# Mutations in a minibinder against an IS110-like transposase domain

The target was the transposase IS110-like N-terminal domain-containing protein of *Sphaerochaeta halotolerans*.

Target sequence: MGNKQREEKIEQLSVGVDLHKSNFTVCVMREDGELLQEEMYRTTDQGYCSFVQRMHGWEEELGCSVALAVETTGNARFFKNWMEGEGFPVVVVNTNKSKVISQSTKKNDRGNA

Starting binder sequence: NFPINIPGLNPEERLILALLVLIFKKEAKELRENGMSDEEIEKEFRKVVKEAVEEMKEERAQQ

Co-folded model of the target and the binder:
Amino acid sequence: MGNKQREEKIEQLSVGVDLHKSNFTVCVMREDGELLQEEMYRTTDQGYCSFVQRMHGWEEELGCSVALAVETTGNARFFKNWMEGEGFPVVVVNTNKSKVISQSTKKNDRGNA
Amino acid sequence: NFPINIPGLNPEERLILALLVLIFKKEAKELRENGMSDEEIEKEFRKVVKEAVEEMKEERAQQ
């Protein structure tokens, strides 16, 4: 079933983070696309600490690593600096991809008179 | 409950996908409020994910 030649010794979980002014929402996704966790945290020192503890918990429980992705927002730089200080790589993703999702799901209504 | 197996994405592409999934789930709330059924929302989700994956793989292949 599994091939040991290319088996990563460490699976990397992909964690998407949606930052808002007073809270942030996360999803934790396995390499095969399975969603392990959806949760909300407050954008406070305690919320950041709780999130970090939870991510380290996944690392220990599954023998994996965690990497994070956030949108380009006003809070992204502060979040990235904090999480990188805790040892998590953070990729900042351009908001254009968010707009692609919105445009593909919504119909533009053009009133021509 | 997004059982989409997408082998062949590299680590950065999986990060982008995780973020897109999260953003879509936020948009799904509005779609539901506008009268879209759970079945229509799931179909739209699969379409968006498939297109995003194809775009990422095509972009990588052209480099």

All structures and binding changes described here were computed predictions, not measurements.

## The first helix and the target's strands

The first mutant changed the binder's asparagine 5 to arginine, leucine 15 to methionine and isoleucine 16 to glutamine, and was predicted to be affinity-reducing. Arg5, in the binder's N-terminal loop, formed salt bridges with target Asp32 and Glu34. In the first helix, however, Met15 lost target Val91, and polar Gln16 only grazed target Val93 and Lys97, against which isoleucine had rested. Poorer packing may have outweighed the new charge pairs, and the starting design remained the parent.

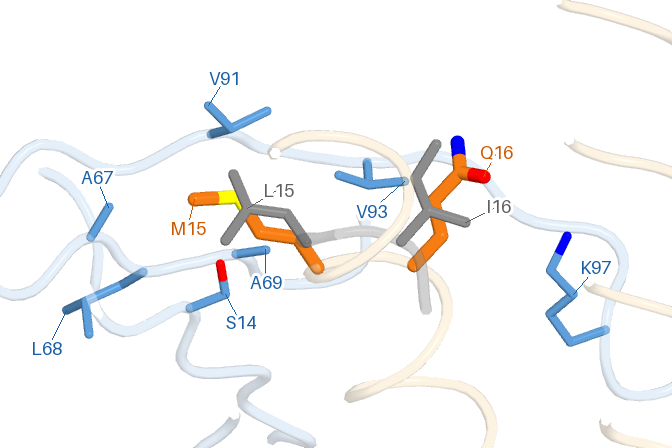
Leucine 15 to methionine and isoleucine 16 to glutamine near target Ala69, Val91 and Val93, with old side chains gray, new ones orange and target residues blue. Only one of the repeated predictions is pictured each time, with dashes for its possible hydrogen bonds; only those that persist from model to model count as bonds in the text.

Against the parent, leucine 15 to isoleucine, alanine 18 to valine and glutamate 27 to threonine likely lost heavily on binding. The mutant could not be placed reliably. Binder Glu27 had lacked a stable contact, whereas Leu15 and Ala18 both lay against target Ser14, so crowding by branched side chains was plausible.

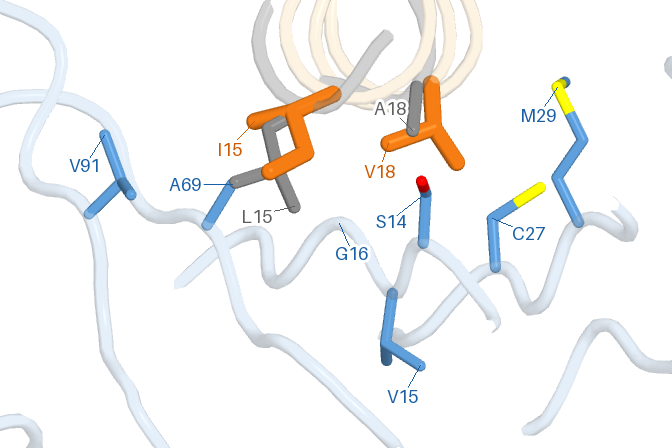
Leucine 15 to isoleucine and alanine 18 to valine near target Ser14, Met29 and Ala69.

When the binder carried leucine 15 to valine and leucine 22 to phenylalanine, its predicted affinity held steady, and the parent was retained. Val15 kept all of leucine's partners: target Ser14, Ala67, Leu68, Ala69 and Val91. Phe22 still covered target Thr25 to Cys27, exchanging Val17 and Asp18 for Gly16. Both sites thus appeared to allow some variation in hydrophobic shape.

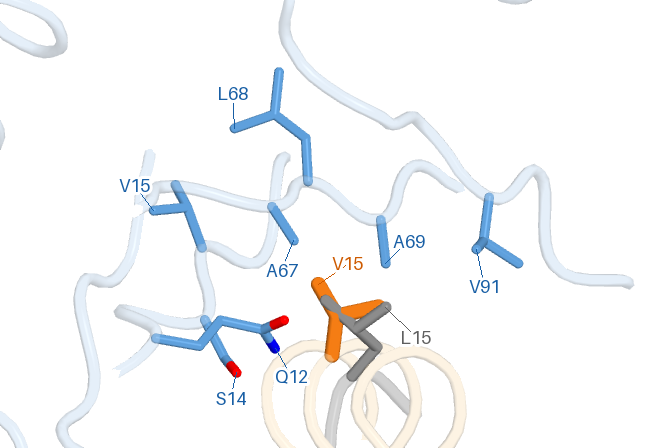
Leucine 15 to valine near target Ser14, Ala67, Ala69 and Val91.

For isoleucine 16 to leucine with leucine 22 to methionine, computed affinity was lower than the parent's. Met22 preserved leucine's contacts and added target Gly16, but Leu16 left target Val93 and Lys97 for Thr95. That displacement or methionine's greater flexibility could have been responsible.

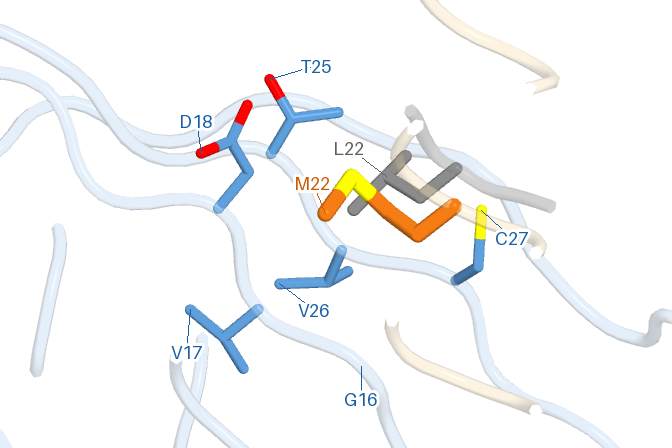
Leucine 22 to methionine near target Gly16, Asp18 and Cys27.

With leucine 20 to methionine and glutamate 27 to aspartate in place, modelled binding stayed level, and neither was adopted. Met20 lost contact with target Ile101, while position 27 remained unengaged. A new hydrogen bond from binder Lys26 to target His20 may have compensated.

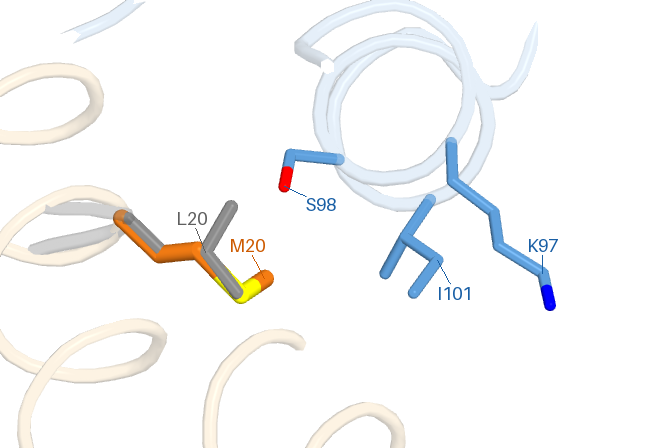
Leucine 20 to methionine near target Lys97, Ser98 and Ile101.

Leucine 15 to tyrosine with alanine 18 to glutamate made predicted binding deteriorate sharply, leaving no dependable model of the complex. A large ring at the site beside target Ala69, and a charge where a methyl group had met target Ser14 and Met29, were both plausible obstacles.

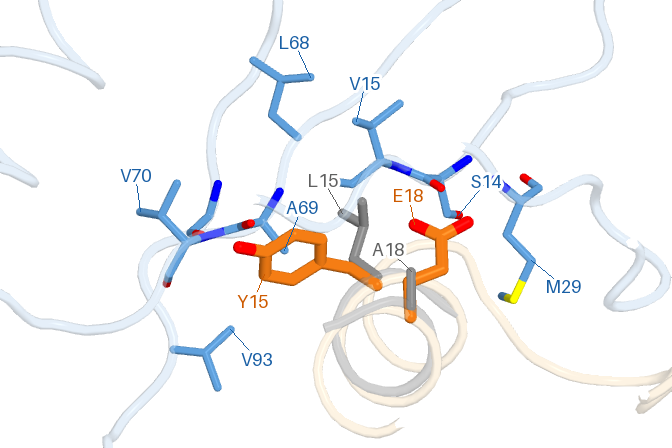
Leucine 15 to tyrosine and alanine 18 to glutamate, overlaid on the parent's pose, near target Ser14, Met29 and Ala69.

The mutant combining leucine 15 to phenylalanine, leucine 20 to arginine and leucine 22 to methionine was predicted to be strongly affinity-reducing. Its placement was also uncertain. All three leucines had touched the target, so none could be singled out, although an aromatic residue at binder position 15 again accompanied a large loss.

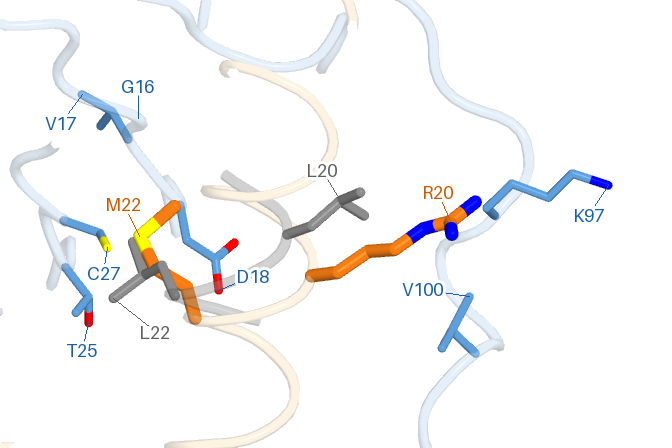
Leucine 22 to methionine and leucine 20 to arginine near target Asp18, Cys27, Lys97 and Val100.

## The flanks and centre of the helical face

Arginine 14 to histidine, leucine 17 to methionine and leucine 20 to aspartate likely lost to the parent on binding. His14 still touched target Glu31 but without the salt bridge, Met17 only brushed target Met29, and Asp20 gave up target Ile101. The binder shifted, perhaps because both ionic and hydrophobic contacts had weakened.

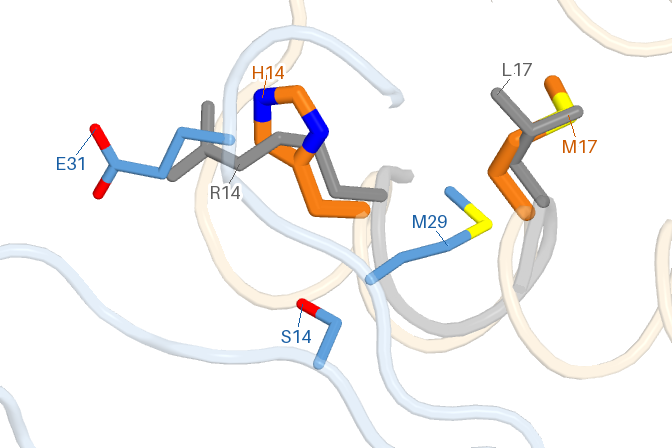
Arginine 14 to histidine and leucine 17 to methionine near target Met29 and Glu31.

When the binder carried leucine 22 to methionine and lysine 25 to tyrosine, its expected affinity fell. Met22 traded target Val17 for Gly16, and the binder moved. Tyr25 lay against target Leu35 and Glu38, but its neutral ring could not reproduce lysine's salt bridge with Glu38, a possible source of the loss.

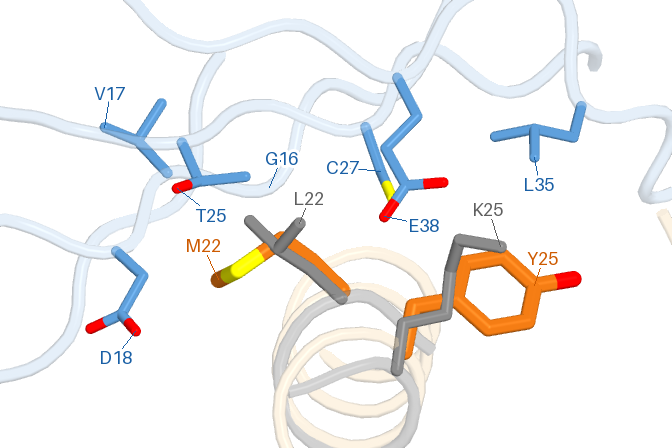
Leucine 22 to methionine and lysine 25 to tyrosine near target Cys27, Leu35 and Glu38.

For isoleucine 23 to leucine with glutamate 27 to lysine, computed affinity was higher, and this mutant became the parent. Leu23 lightly touched target Asp18 and Glu71, where isoleucine had skimmed Glu71 and Ser98. Lys27 just reached target Thr105. Such faint contacts did not explain the gain.

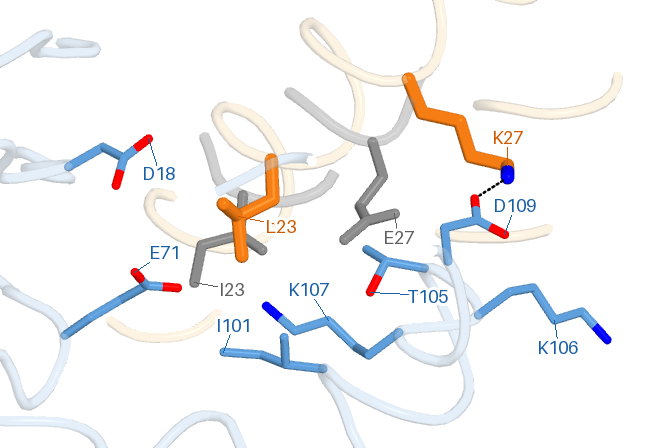
Isoleucine 23 to leucine and glutamate 27 to lysine near target Asp18, Glu71 and Thr105.

With alanine 18 to methionine, leucine 19 to lysine and leucine 22 to aspartate in place, modelled binding fell steeply. Met18 lost target Met29. Lys19 stayed beside target Glu71 and Val93 and hydrogen-bonded to the backbone of target Val17, but Asp22 kept only Cys27 of leucine's broad patch on the target. The binder shifted, and its Arg14 salt bridge broke. Burying charges in a nonpolar face was probably costly.

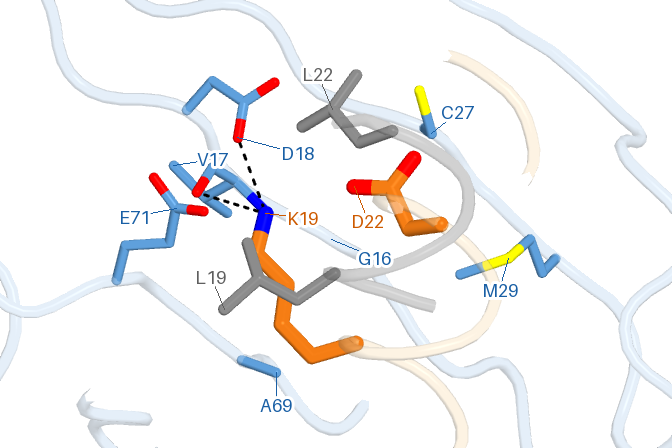
Leucine 19 to lysine and leucine 22 to aspartate near target Val17, Cys27 and Glu71.

## The N-terminal loop and the helical contacts

Proline 3 to arginine, isoleucine 4 to valine and lysine 47 to arginine improved predicted binding, and all three were carried forward. Where proline had made no lasting contact, Arg3 formed a salt bridge with target Asp32 and rested on Gly33 and Glu34. Binder Val4 and Phe2 gained backbone hydrogen bonds to target Gly33 and Leu35, respectively. Previously unengaged position 47, in the second helix, now placed a like charge near target Lys107, making the loop the likelier source of the gain.

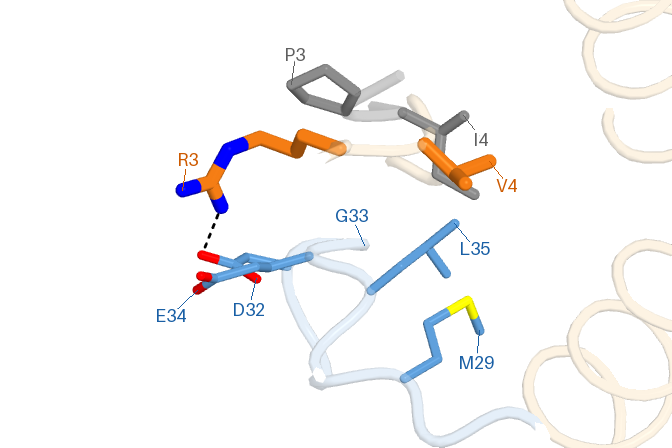
Isoleucine 4 to valine and proline 3 to arginine near target Asp32, Gly33 and Glu34.

The mutant with asparagine 1 to isoleucine and alanine 18 to glutamine was predicted to be strongly affinity-reducing, and no trustworthy complex emerged. Isoleucine's side chain could not reproduce a polar contact such as Asn1's hydrogen bond to target Glu34, and glutamine may have been too large for the space beside target Ser14 and Met29.

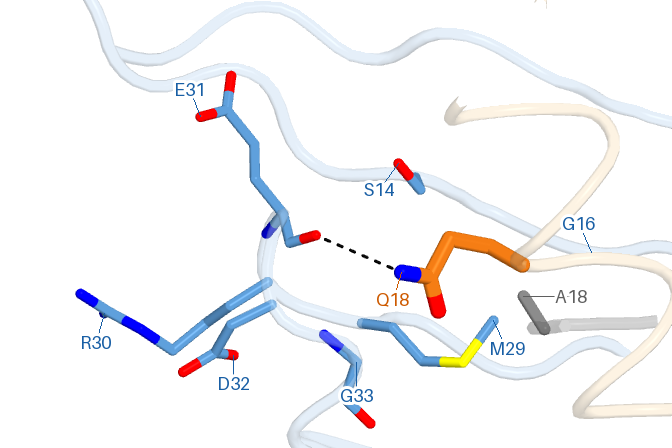
Alanine 18 to glutamine near target Ser14, Gly16 and Met29.

Against the parent, arginine 3 to leucine with leucine 20 to arginine likely lost on binding. Leu3 disengaged, removing the salt bridge to target Asp32, and binder Phe2 lost its backbone hydrogen bond. Arg20 kept target Ile101 but not Ser104 or Thr105. Either weakened region could have accounted for the decline.

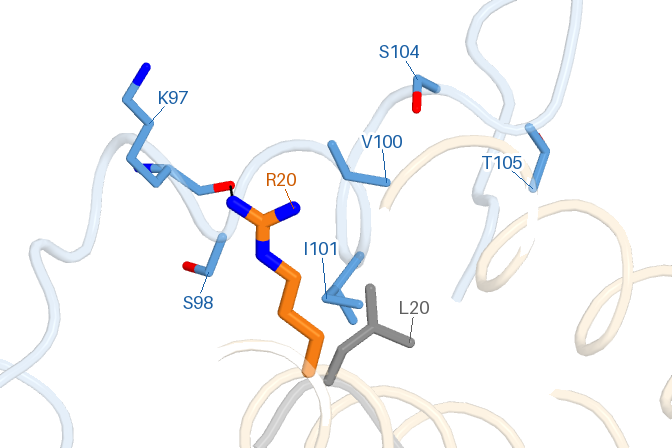
Leucine 20 to arginine near target Ile101, Ser104 and Thr105.

When the binder carried alanine 18 to leucine and glutamate 59 to methionine, its predicted affinity dropped markedly. Met59, in the second helix, lost faint contacts with target Lys99 and Val100. Leu18 added target Val15 and Cys27, yet binder Phe2 detached and the Arg3 salt bridge broke. Extra bulk at position 18 may have disturbed the seating of the loop.

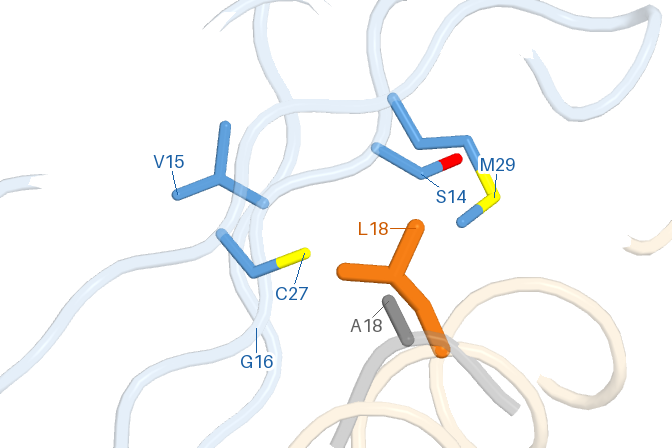
Alanine 18 to leucine near target Ser14, Val15, Cys27 and Met29.

For isoleucine 6 to valine with proline 11 to valine, computed affinity was lower. Val6, in the loop, kept target Met29, Asp32 and Gly33, while Val11, at the start of the first helix, grazed target Gln12 as proline had. The contacts left this loss unexplained.

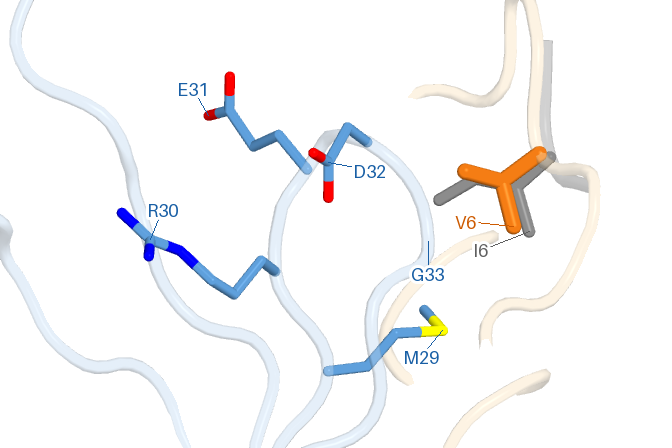
Isoleucine 6 to valine near target Met29, Asp32 and Gly33.

With leucine 17 to glutamate and leucine 19 to lysine in place, modelled binding fell sharply. Glu17 remained against target Met29, while Lys19 left target Val93 and formed salt bridges with target Asp18 and Glu71. The binder shifted, and its Phe2 and Arg3 lost their bonds to the target. The new ion pairs apparently could not repay the cost of stripping water from charged groups.

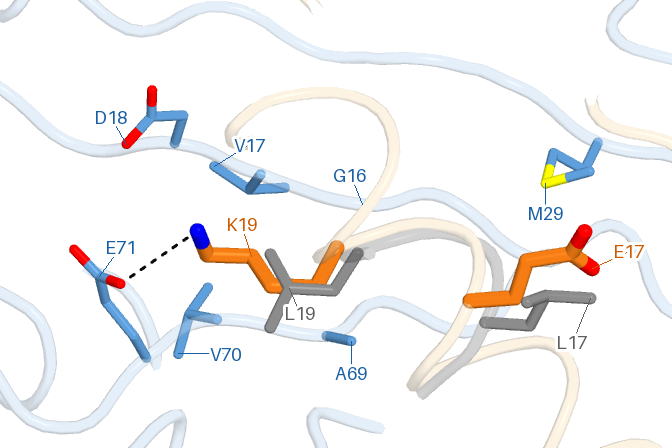
Leucine 19 to lysine and leucine 17 to glutamate near target Asp18, Met29 and Glu71.

Phenylalanine 2 to methionine with valine 21 to isoleucine improved predicted binding and supplied the next parent. Met2 preserved the contact and backbone hydrogen bond with target Leu35. Ile21, in the first helix, kept target Leu35 and reached Cys27, while binder Leu19 gained target Val70. Fuller hydrophobic packing was a plausible cause, although the mutations were not tested separately.

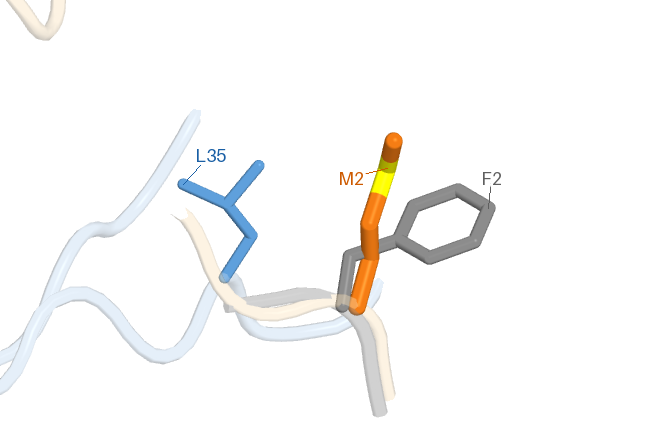
Phenylalanine 2 to methionine beside target Leu35.

The mutant with valine 4 to threonine and glutamate 51 to alanine was predicted to be strongly affinity-reducing. Thr4 lost its contact and backbone hydrogen bond with target Gly33, and binder Arg3 lost its salt bridge. Ala51, in the second helix, gave up only a marginal contact with target Ser104, so release of the loop seemed the likelier cause.

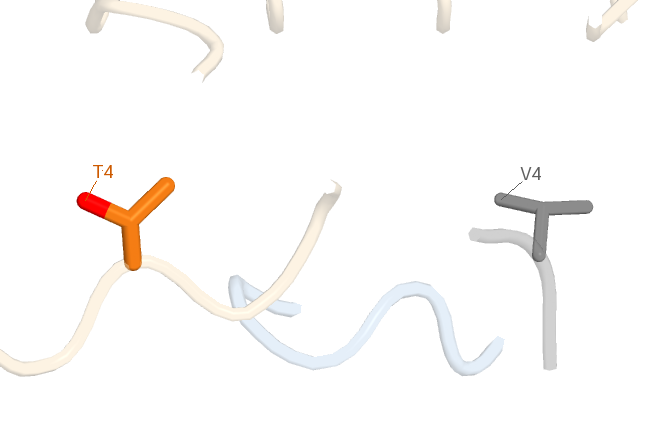
Valine 4 to threonine, with the parent overlaid on the new pose and no target residue close enough to be drawn.

## Requirements of the interface

The best design carried Met2, Arg3, Val4, Ile21, Leu23, Lys27 and Arg47. Its interface was modelled with confidence, and its predicted binding far exceeded that of the starting design.

Final binder sequence: NMRVNIPGLNPEERLILALLILLFKKKAKELRENGMSDEEIEKEFRRVVKEAVEEMKEERAQQ

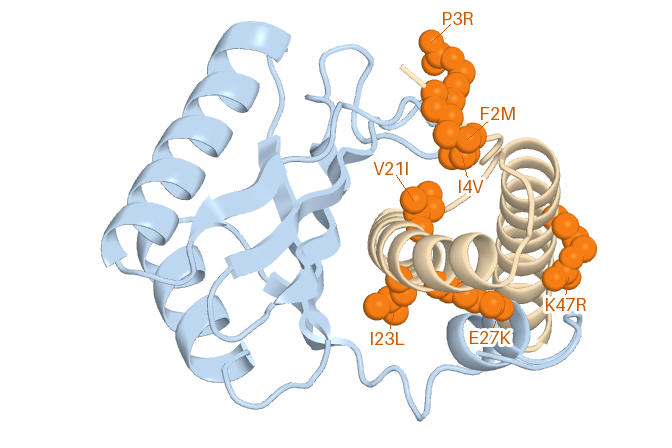
The final complex, with the target pale blue, the binder pale orange and side chains differing from the start as orange spheres.

The predictions favored a hydrophobic first helix against the target's strands: leucine or valine at binder position 15, isoleucine at 16 and 21, leucine at 17 and 19, and leucine or phenylalanine at 22, with Leu20 facing target Ile101. They favored alanine at 18, since every larger replacement, always alongside other mutations, accompanied a large loss.

At the margins, the best model paired binder Arg3, Arg14, Lys25 and Lys26 with target Asp32, Glu31, Glu38 and Asp18, respectively. Its N-terminal loop, with hydrophobic residues at 2, 4 and 6, held target Gly33 and Leu35 through backbone hydrogen bonds. The predictions argued against aromatic rings at 15, bulk at 18, charges within the hydrophobic face, and changes that released the loop.